Antibody Fv variants against an AraC-type domain protein

The target is an AraC-type arabinose-binding/dimerisation domain-containing protein from a marine metagenome.

Target sequence: MERYYLLFRHRPNWFPFNILIHRMLDNDHGEGVHNHTCPYITIILKGGYWETTSKGKFWRKPGYIGFRSADHLHRVDLEKNVNTMTLFIPGPFGTRKTKRADYKTNF

Starting Fv, numbered sequentially along each chain: VH: QVQLVQSGAEVKKPGASVKVSCKGSGYTDTDRDVHWVRQAPGQRLEWIGEILALFGKPRYNQKFKGRVTLTVDISASTAYMELSSLRSEDTAVYYCAREEYRRPFEFIWGQGTLVTVSS VL: DVVMTQSPLSLPVTPGEPASISCRSSQSLQLAKNFNYLNWYLQKPGQSPQLLIYGASNRDSGVPDRFSGSGSGTDFTLKISRVEAEDVGVYYCMQYAQEPLTFGQGTKVEIK

The predicted pose of the binder on its target:
Amino acid sequence: MERYYLLFRHRPNWFPFNILIHRMLDNDHGEGVHNHTCPYITIILKGGYWETTSKGKFWRKPGYIGFRSADHLHRVDLEKNVNTMTLFIPGPFGTRKTKRADYKTNF
Amino acid sequence: QVQLVQSGAEVKKPGASVKVSCKGSGYTDTDRDVHWVRQAPGQRLEWIGEILALFGKPRYNQKFKGRVTLTVDISASTAYMELSSLRSEDTAVYYCAREEYRRPFEFIWGQGTLVTVSS
Amino acid sequence: DVVMTQSPLSLPVTPGEPASISCRSSQSLQLAKNFNYLNWYLQKPGQSPQLLIYGASNRDSGVPDRFSGSGSGTDFTLKISRVEAEDVGVYYCMQYAQEPLTFGQGTKVEIK
């Protein structure tokens, strides 16, 4: 995954959000390497991906807007030869052990 | 390479239930969704449903909803399909089909299980 | 449900000659630019199905170059440039654009 920071490269802890573009590569972006303890908005700009939730497996296409709580459980799978880009807007840092983990992801 | 081994052929009477097992080797089922597909003699392949490995939750073809139950036993790396209220038209070969890692709907198939429903 | 229709249902071929199998869907399978949610499977005699082509045009690992898939939207084709004896069996298209997953009737390819 390539990350393009549009607002802060290193967001101050007091600031309530950031704005990034993610260029998603074939299934190399993490489930599980960064903390999901902050809410976020994701908007698909180009391509698409499969999202597996407790309700099923959905193809998310350009124009899709996802509002996610910090505890949202999902799996995202890319298709070969589909170039996917998203706008990623992480919200306020969580109160659980999250400040250290969020700092690792540079959100 | 993952291999899927299904339970043996079964002969059932109308109204009975059948439970087919599908054991994976070498990997846990927690990160691989399992689908079930059947083929009756002379008919096309028919999707029964899937179990979402991450959530342990099934999704069913509405044609079978109410008669089919899909489950997994993670510790045994085994998926199960139970079909109740069997009828003669349920006579078919039943396949499990496991998705390749991070590749939705790209299946590795079990060898198939013949279920015969006859009076 | 998306209805998948294959043609022909029986395809006797001479070894070394090309073969072509058509698959049509009742709804567009194109959910992404340049990607169609259609797979091709081959079921050889006495075996379970095996994946040949995914996403309409991508060969699975280990599938010979003589197999190619094409098409977009509602019309898809599987081609075998030179049929070999090992290619006999029943070929199925499958759509995965929406639930329930649905298959074509199958095309039986056999050597004449």
């Amino acid at each position: 995954m390539e990350r393009y920071y549009l607002l802060f490269r290193h967001r101050p802890n007091w600031f309530p959000f950031n704005i990034l573009i993610h260029r998603m590569l074939d299934n190399d972006h993490g489930e599980g390497v960064h903390n999901h303890t902050c809410p976020y908005i994701t908007i698909i700009l180009k391509g698409g991906y499969w999202e597996t939730t407790s309700k099923g497996k959905f193809w998310r296409k350009p124009g899709y807007i996802g509002f996610r709580s910090a505890d949202h459980l999902h799996r995202v799978d890319l298709e070969k030869n589909v170039n996917t880009m998203t706008l990623f807007i992480p919200g306020p840092f969580g109160t659980r052990k999250t400040k250290r983990a969020d700092y690792k992801t540079n959100f | 390479q993952v291999q899927l081994v299904q339970s043996g052929a079964e002969v059932k009477k109308p109204g009975a239930s059948v439970k087919v097992s599908c054991k994976g080797s070498g990997y846990t089922d927690t990160d691989r969704d399992v689908h079930w597909v059947r083929q009756a003699p002379g008919q096309r392949l028919e999707w029964i449903g899937e179990i979402l490995a991450l959530f342990g939750k099934p999704r069913y073809n509405q044609k079978f909803k109410g008669r089919v139950t899909l489950t997994v036993d993670i510790s045994a790396s085994t998926a199960y399909m139970e079909l109740s209220s069997l009828r003669s038209e349920d006579t078919a070969v039943y396949y499990c089909a496991r998705e390749e890692y991070r590749r939705p709907f790209e299946f590795i198939w079990g060898q198939g299980t013949l279920v015969t429903v006859s009076s | 449900d998306v209805v998948m229709t294959q043609s022909p249902l029986s395809l006797p071929v001479t070894p070394g000659e090309p073969a072509s199998i058509s698959c049509r869907s009742s709804q567009s399978l194109q959910l992404a630019k340049n990607f169609n949610y259609l797979n091709w499977y081959l079921q050889k005699p006495g075996q379970s199905p095996q994946l040949l082509i995914y996403g309409a045009s991508n060969r699975d690992s280990g599938v010979p170059d003589r197999f190619s898939g094409s098409g977009s939207g509602t019309d898809f084709t599987l081609k075998i440039s030179r049929v070999e004896a090992e290619d006999v069996g029943v070929y199925y298209c499958m759509q995965y654009a929406q639930e329930p997953l649905t298959f074509g009737q199958g095309t039986k390819v056999e050597i004449k």

All structures and outcomes here are computed predictions, with no input from binding measurements.

The first candidate, heavy-chain E106->Q, is a predicted improvement and becomes the parent sequence. Neither side chain at this CDR-H3 position holds a contact with the target, and light-chain Y37 loses its packing against target E79. The replacement removes a negative charge, but the contacts do not explain the gain.

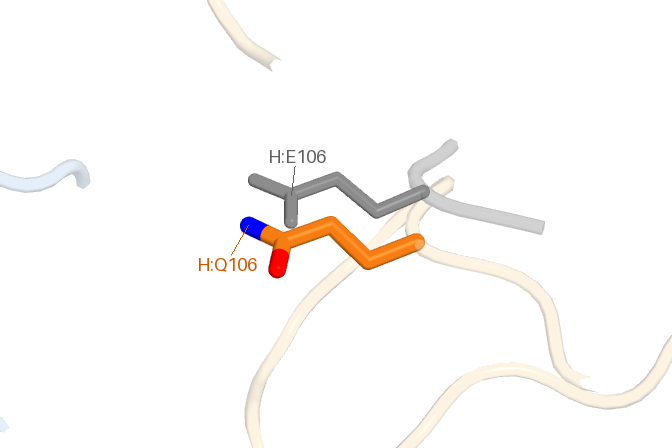
Heavy-chain E106->Q, with the old side chain gray and the new one orange; target residues, blue elsewhere, are too distant to appear. Dashes in these pictures mark polar contacts in a single prediction; the text follows the consensus of the predictions, so the two can differ.

Heavy-chain L52->F + F55->S is predicted to render the binder far less sticky toward the target and is dropped. In the parent's CDR-H2, L52 rests on target G56 and F55 covers target T52, T53 and S54. The candidate cannot be placed reliably on the target. Loss of the aromatic surface at 55 is a plausible cause, though the pair does not isolate it.

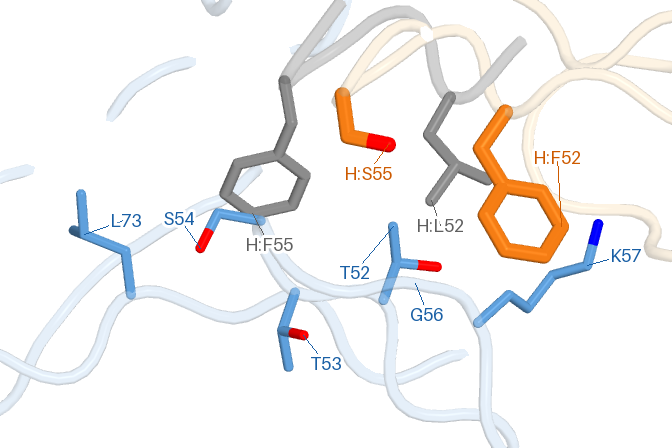
Heavy-chain L52->F + F55->S beside target T52, T53, S54 and G56.

Heavy-chain E99->D is classed as reducing predicted affinity, so the parent sequence stands. E99, in CDR-H3, forms salt bridges with target K57 and R75, whereas the aspartate variant yields no dependable binding geometry. Aspartate keeps the charge but is one methylene shorter, and may reach these partners less well in this background.

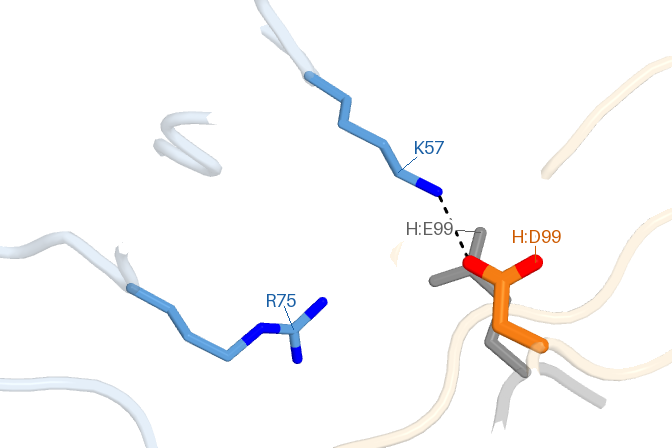
Heavy-chain E99->D with target K57 and R75.

Heavy-chain D33->P + R102->Y + light-chain Y96->H is a large predicted setback and is discarded. In the parent, heavy-chain D33 pairs with target K57 and R75, and light-chain Y96 lies against target W50. Heavy-chain R102 forms a salt bridge with target D77 and hydrogen bonds to the target backbone at N27, E31 and V76. The candidate's placement is uncertain, and the damage cannot be assigned to any one replacement.

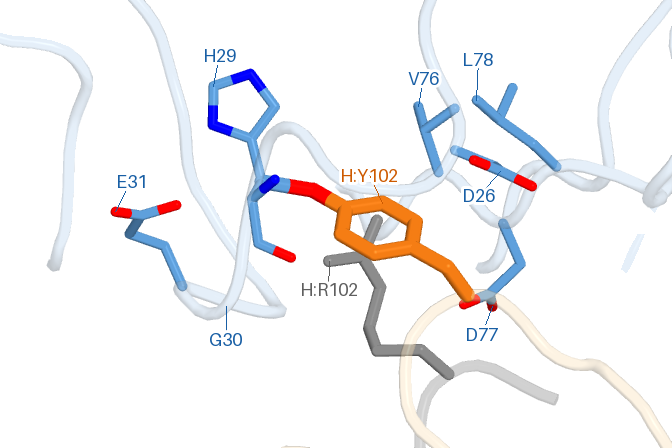
Heavy-chain R102->Y among target G30, E31, V76 and D77.

Heavy-chain L52->F alone leaves the modelled binder about as sticky as before and is not kept. The ring meets target T52, where leucine met G56. This tolerance suggests that the earlier paired loss came from F55->S, alone or through the combination.

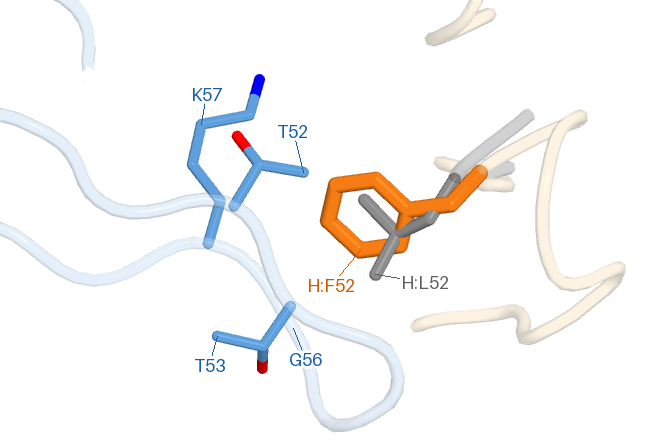
Heavy-chain L52->F near target T52, T53, G56 and K57.

Heavy-chain T30->K + P58->G is classed as affinity-enhancing in the prediction, and both replacements enter the parent sequence. Position 30, in CDR-H1, only grazes target R75 before and after, while position 58, in CDR-H2, makes no lasting contact. Heavy-chain R102 loses its hydrogen bond to the backbone of target E31. Added positive charge or backbone freedom might help, but the contacts offer no explanation.

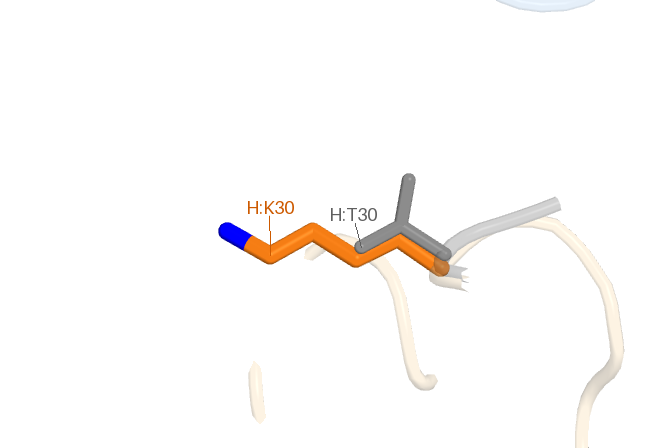
Heavy-chain T30->K, with no target residue near enough to draw.

Heavy-chain D29->Y + E99->D + light-chain Y37->A is a computed improvement, and all three are carried forward. Heavy-chain position 29 stays off the interface, and D99 keeps the salt bridge to target K57 but not R75. In CDR-L1, A37 gives up the tyrosine's packing on target W50 and W59, while L31 gains contact with W50 and F35 with both tryptophans. Light-chain N58 loses its hydrogen bond to target N81. Since E99->D was unfavorable alone, its companions probably compensate, perhaps through this hydrophobic repacking.

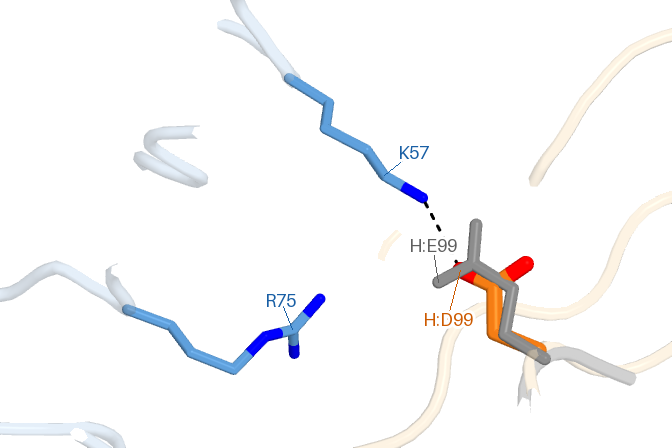
Heavy-chain E99->D, one of this candidate's replacements, beside target K57 and R75.

Heavy-chain D31->T + R32->Y is expected to make the binder no more or less sticky, and the parent is retained. In CDR-H1, T31 preserves a backbone hydrogen bond to target R75 and adds packing on target V33, while Y32 loses a marginal contact with R75. Heavy-chain R102 now lies against target R75, where repulsion between like charges may offset the added packing.

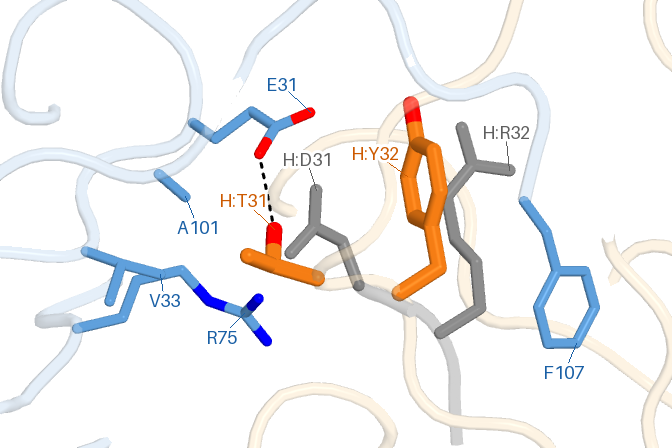
Heavy-chain D31->T + R32->Y near target E31, V33 and R75.

Heavy-chain D31->Y + light-chain N36->S is predicted to be affinity-neutral and is not adopted. Y31 keeps the backbone bond to target R75 and lies against target E31 and V33; light-chain position 36 stays out of contact. Heavy-chain R32 gains a salt bridge with target E31, and heavy-chain Y101 engages target G30. These extra contacts at the edge of the site bring no evident benefit.

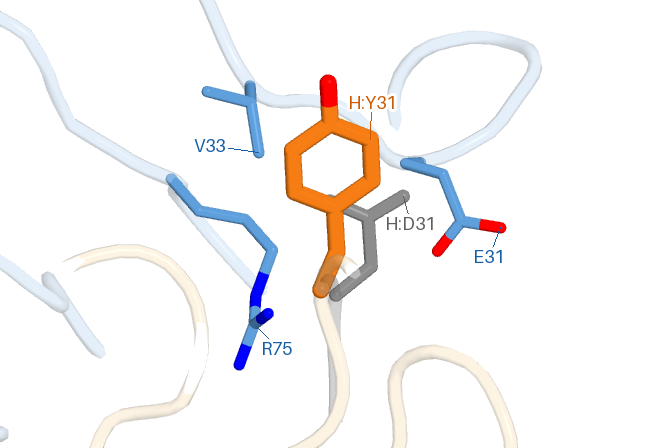
Heavy-chain D31->Y with target E31, V33 and R75.

Heavy-chain L54->I + F55->W amounts to a neutral change in the model and is set aside. I54 retains target V33 and reaches target R100, while W55 extends the T52–S54 contact to target V33 and L73. Heavy-chain R102 also packs against target D77 and the like-charged R75. Position 55 appears to accept a larger aromatic ring, at least alongside I54.

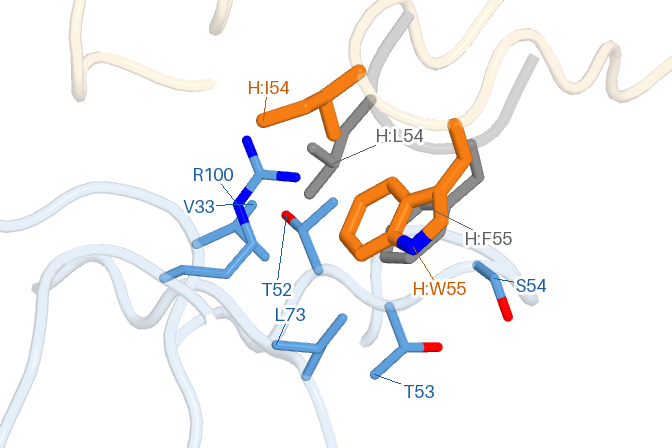
Heavy-chain L54->I + F55->W against target V33, T52, T53, S54, L73 and R100.

Heavy-chain D33->R + D99->F renders the binder far less sticky in the prediction and is rejected. Both parent aspartates pair with target K57, and D33 also pairs with target R75. No reliable bound arrangement emerges for the candidate. Removing both carboxylates and adding an arginine probably turns attraction to this basic patch into repulsion.

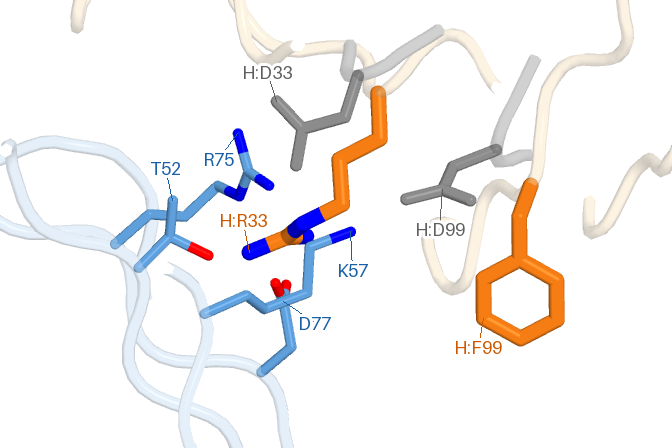
Heavy-chain D33->R + D99->F laid onto the parent's pose, with target T52, K57, R75 and D77.

Heavy-chain E100->K + light-chain N34->G is classed as neutral for predicted affinity, leaving the parent unchanged. Heavy-chain position 100 has no stable target partner with either charge, and the glycine removes only glancing contacts with target K80 and N81. Heavy-chain L52 picks up target T52, to no apparent effect.

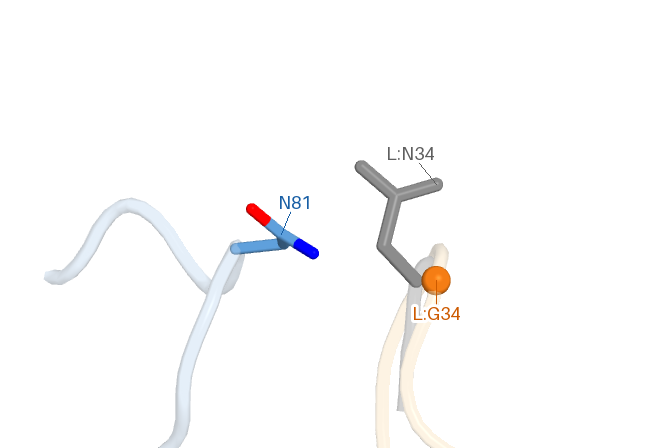
Light-chain N34->G beside target N81.

Heavy-chain D31->Y + E100->G + light-chain N34->G is a computed neutral change and is not carried forward. Y31 keeps the backbone bond to target R75, and neither glycine contacts the target. Salt bridges from heavy-chain D33 to target R75 and from heavy-chain R102 to target D77 disappear. Heavy-chain R32 moves against R75 and pairs with D77 instead, which may partly compensate.

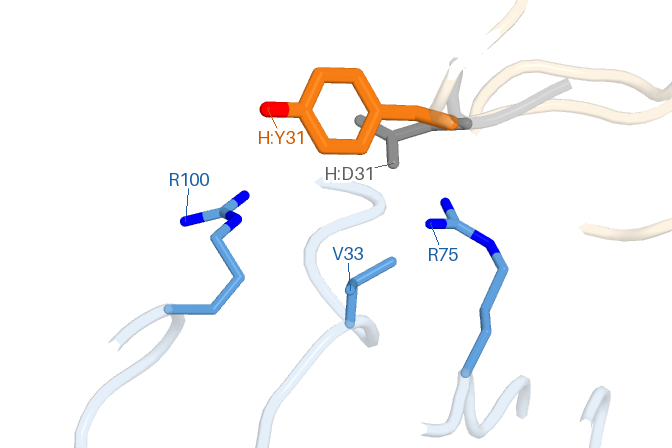
Heavy-chain D31->Y near target V33, R75 and R100.

Heavy-chain L54->W + D99->E is predicted to render the binder stickier and gives the new parent sequence. W54 spans target V33 and L73, where leucine touched only V33, and heavy-chain F55 now reaches V33 too. E99 keeps the salt bridge with target K57, while heavy-chain R102 settles against the like-charged target R75. Broader hydrophobic coverage and the longer acid may both contribute, but their effects are not separated.

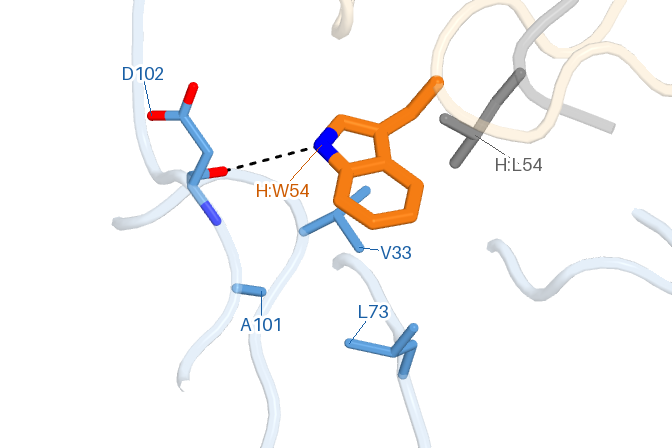
Heavy-chain L54->W with target V33, L73, A101 and D102.

Heavy-chain D31->I + D33->A + E50->D is classed as affinity-reducing in the model and is not kept. I31 gains packing on target E31 and a backbone hydrogen bond to target R75. However, A33 loses the salt bridges to target K57 and R75, the shorter D50 no longer reaches K57, and heavy-chain L52 and R59 lose their packing on target G56. The missing charge pairs probably outweigh the gains.

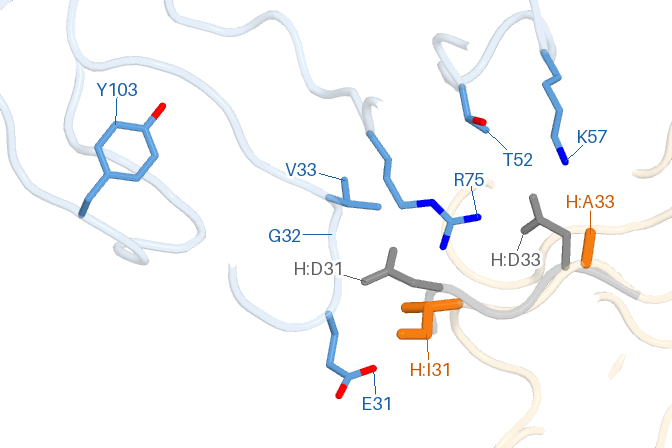
Heavy-chain D31->I + D33->A near target E31, V33, K57 and R75.

The best design carries heavy-chain D29->Y + T30->K + L54->W + P58->G + E106->Q and light-chain Y37->A, with heavy-chain E99 restored. It is predicted to bind far better than the starting Fv, through a confidently modelled interface.

Final sequence: VH: QVQLVQSGAEVKKPGASVKVSCKGSGYTYKDRDVHWVRQAPGQRLEWIGEILAWFGKGRYNQKFKGRVTLTVDISASTAYMELSSLRSEDTAVYYCAREEYRRPFQFIWGQGTLVTVSS VL: DVVMTQSPLSLPVTPGEPASISCRSSQSLQLAKNFNALNWYLQKPGQSPQLLIYGASNRDSGVPDRFSGSGSGTDFTLKISRVEAEDVGVYYCMQYAQEPLTFGQGTKVEIK

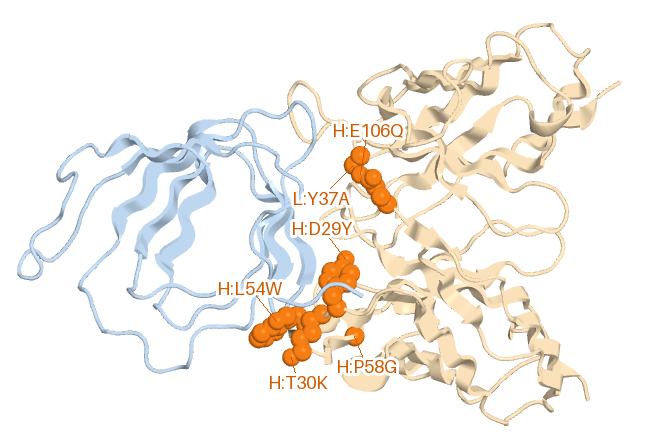
The final complex, with the target pale blue, the binder pale orange and side chains that differ from the start as orange spheres.

Against this target, the predictions favor acidic side chains at heavy-chain 33, 50 and 99 around target K57, with D33 also reaching R75. Glutamate appears preferable at 50 and 99, although aspartate at 99 can still hold K57. They also favor aromatic residues at heavy-chain 54 and 55 over target V33, L73 and T52–S54, with leucine or phenylalanine at heavy-chain 52. Heavy-chain R102 supplies a positive partner for target D77 and hydrogen bonds to the nearby backbone, though it is never varied alone.

Target W50 and W59 are best met by nonpolar surface: light-chain L31 and F35 cover both, and light-chain Y96 and heavy-chain P104 and F105 add to the cover of W50. A small residue at light-chain 37 is compatible with this arrangement. Candidates that add contacts at heavy-chain 31 show no predicted gain. The predictions weigh most against combinations that remove or reverse the charges facing K57 and R75, or that put a small polar residue at heavy-chain 55.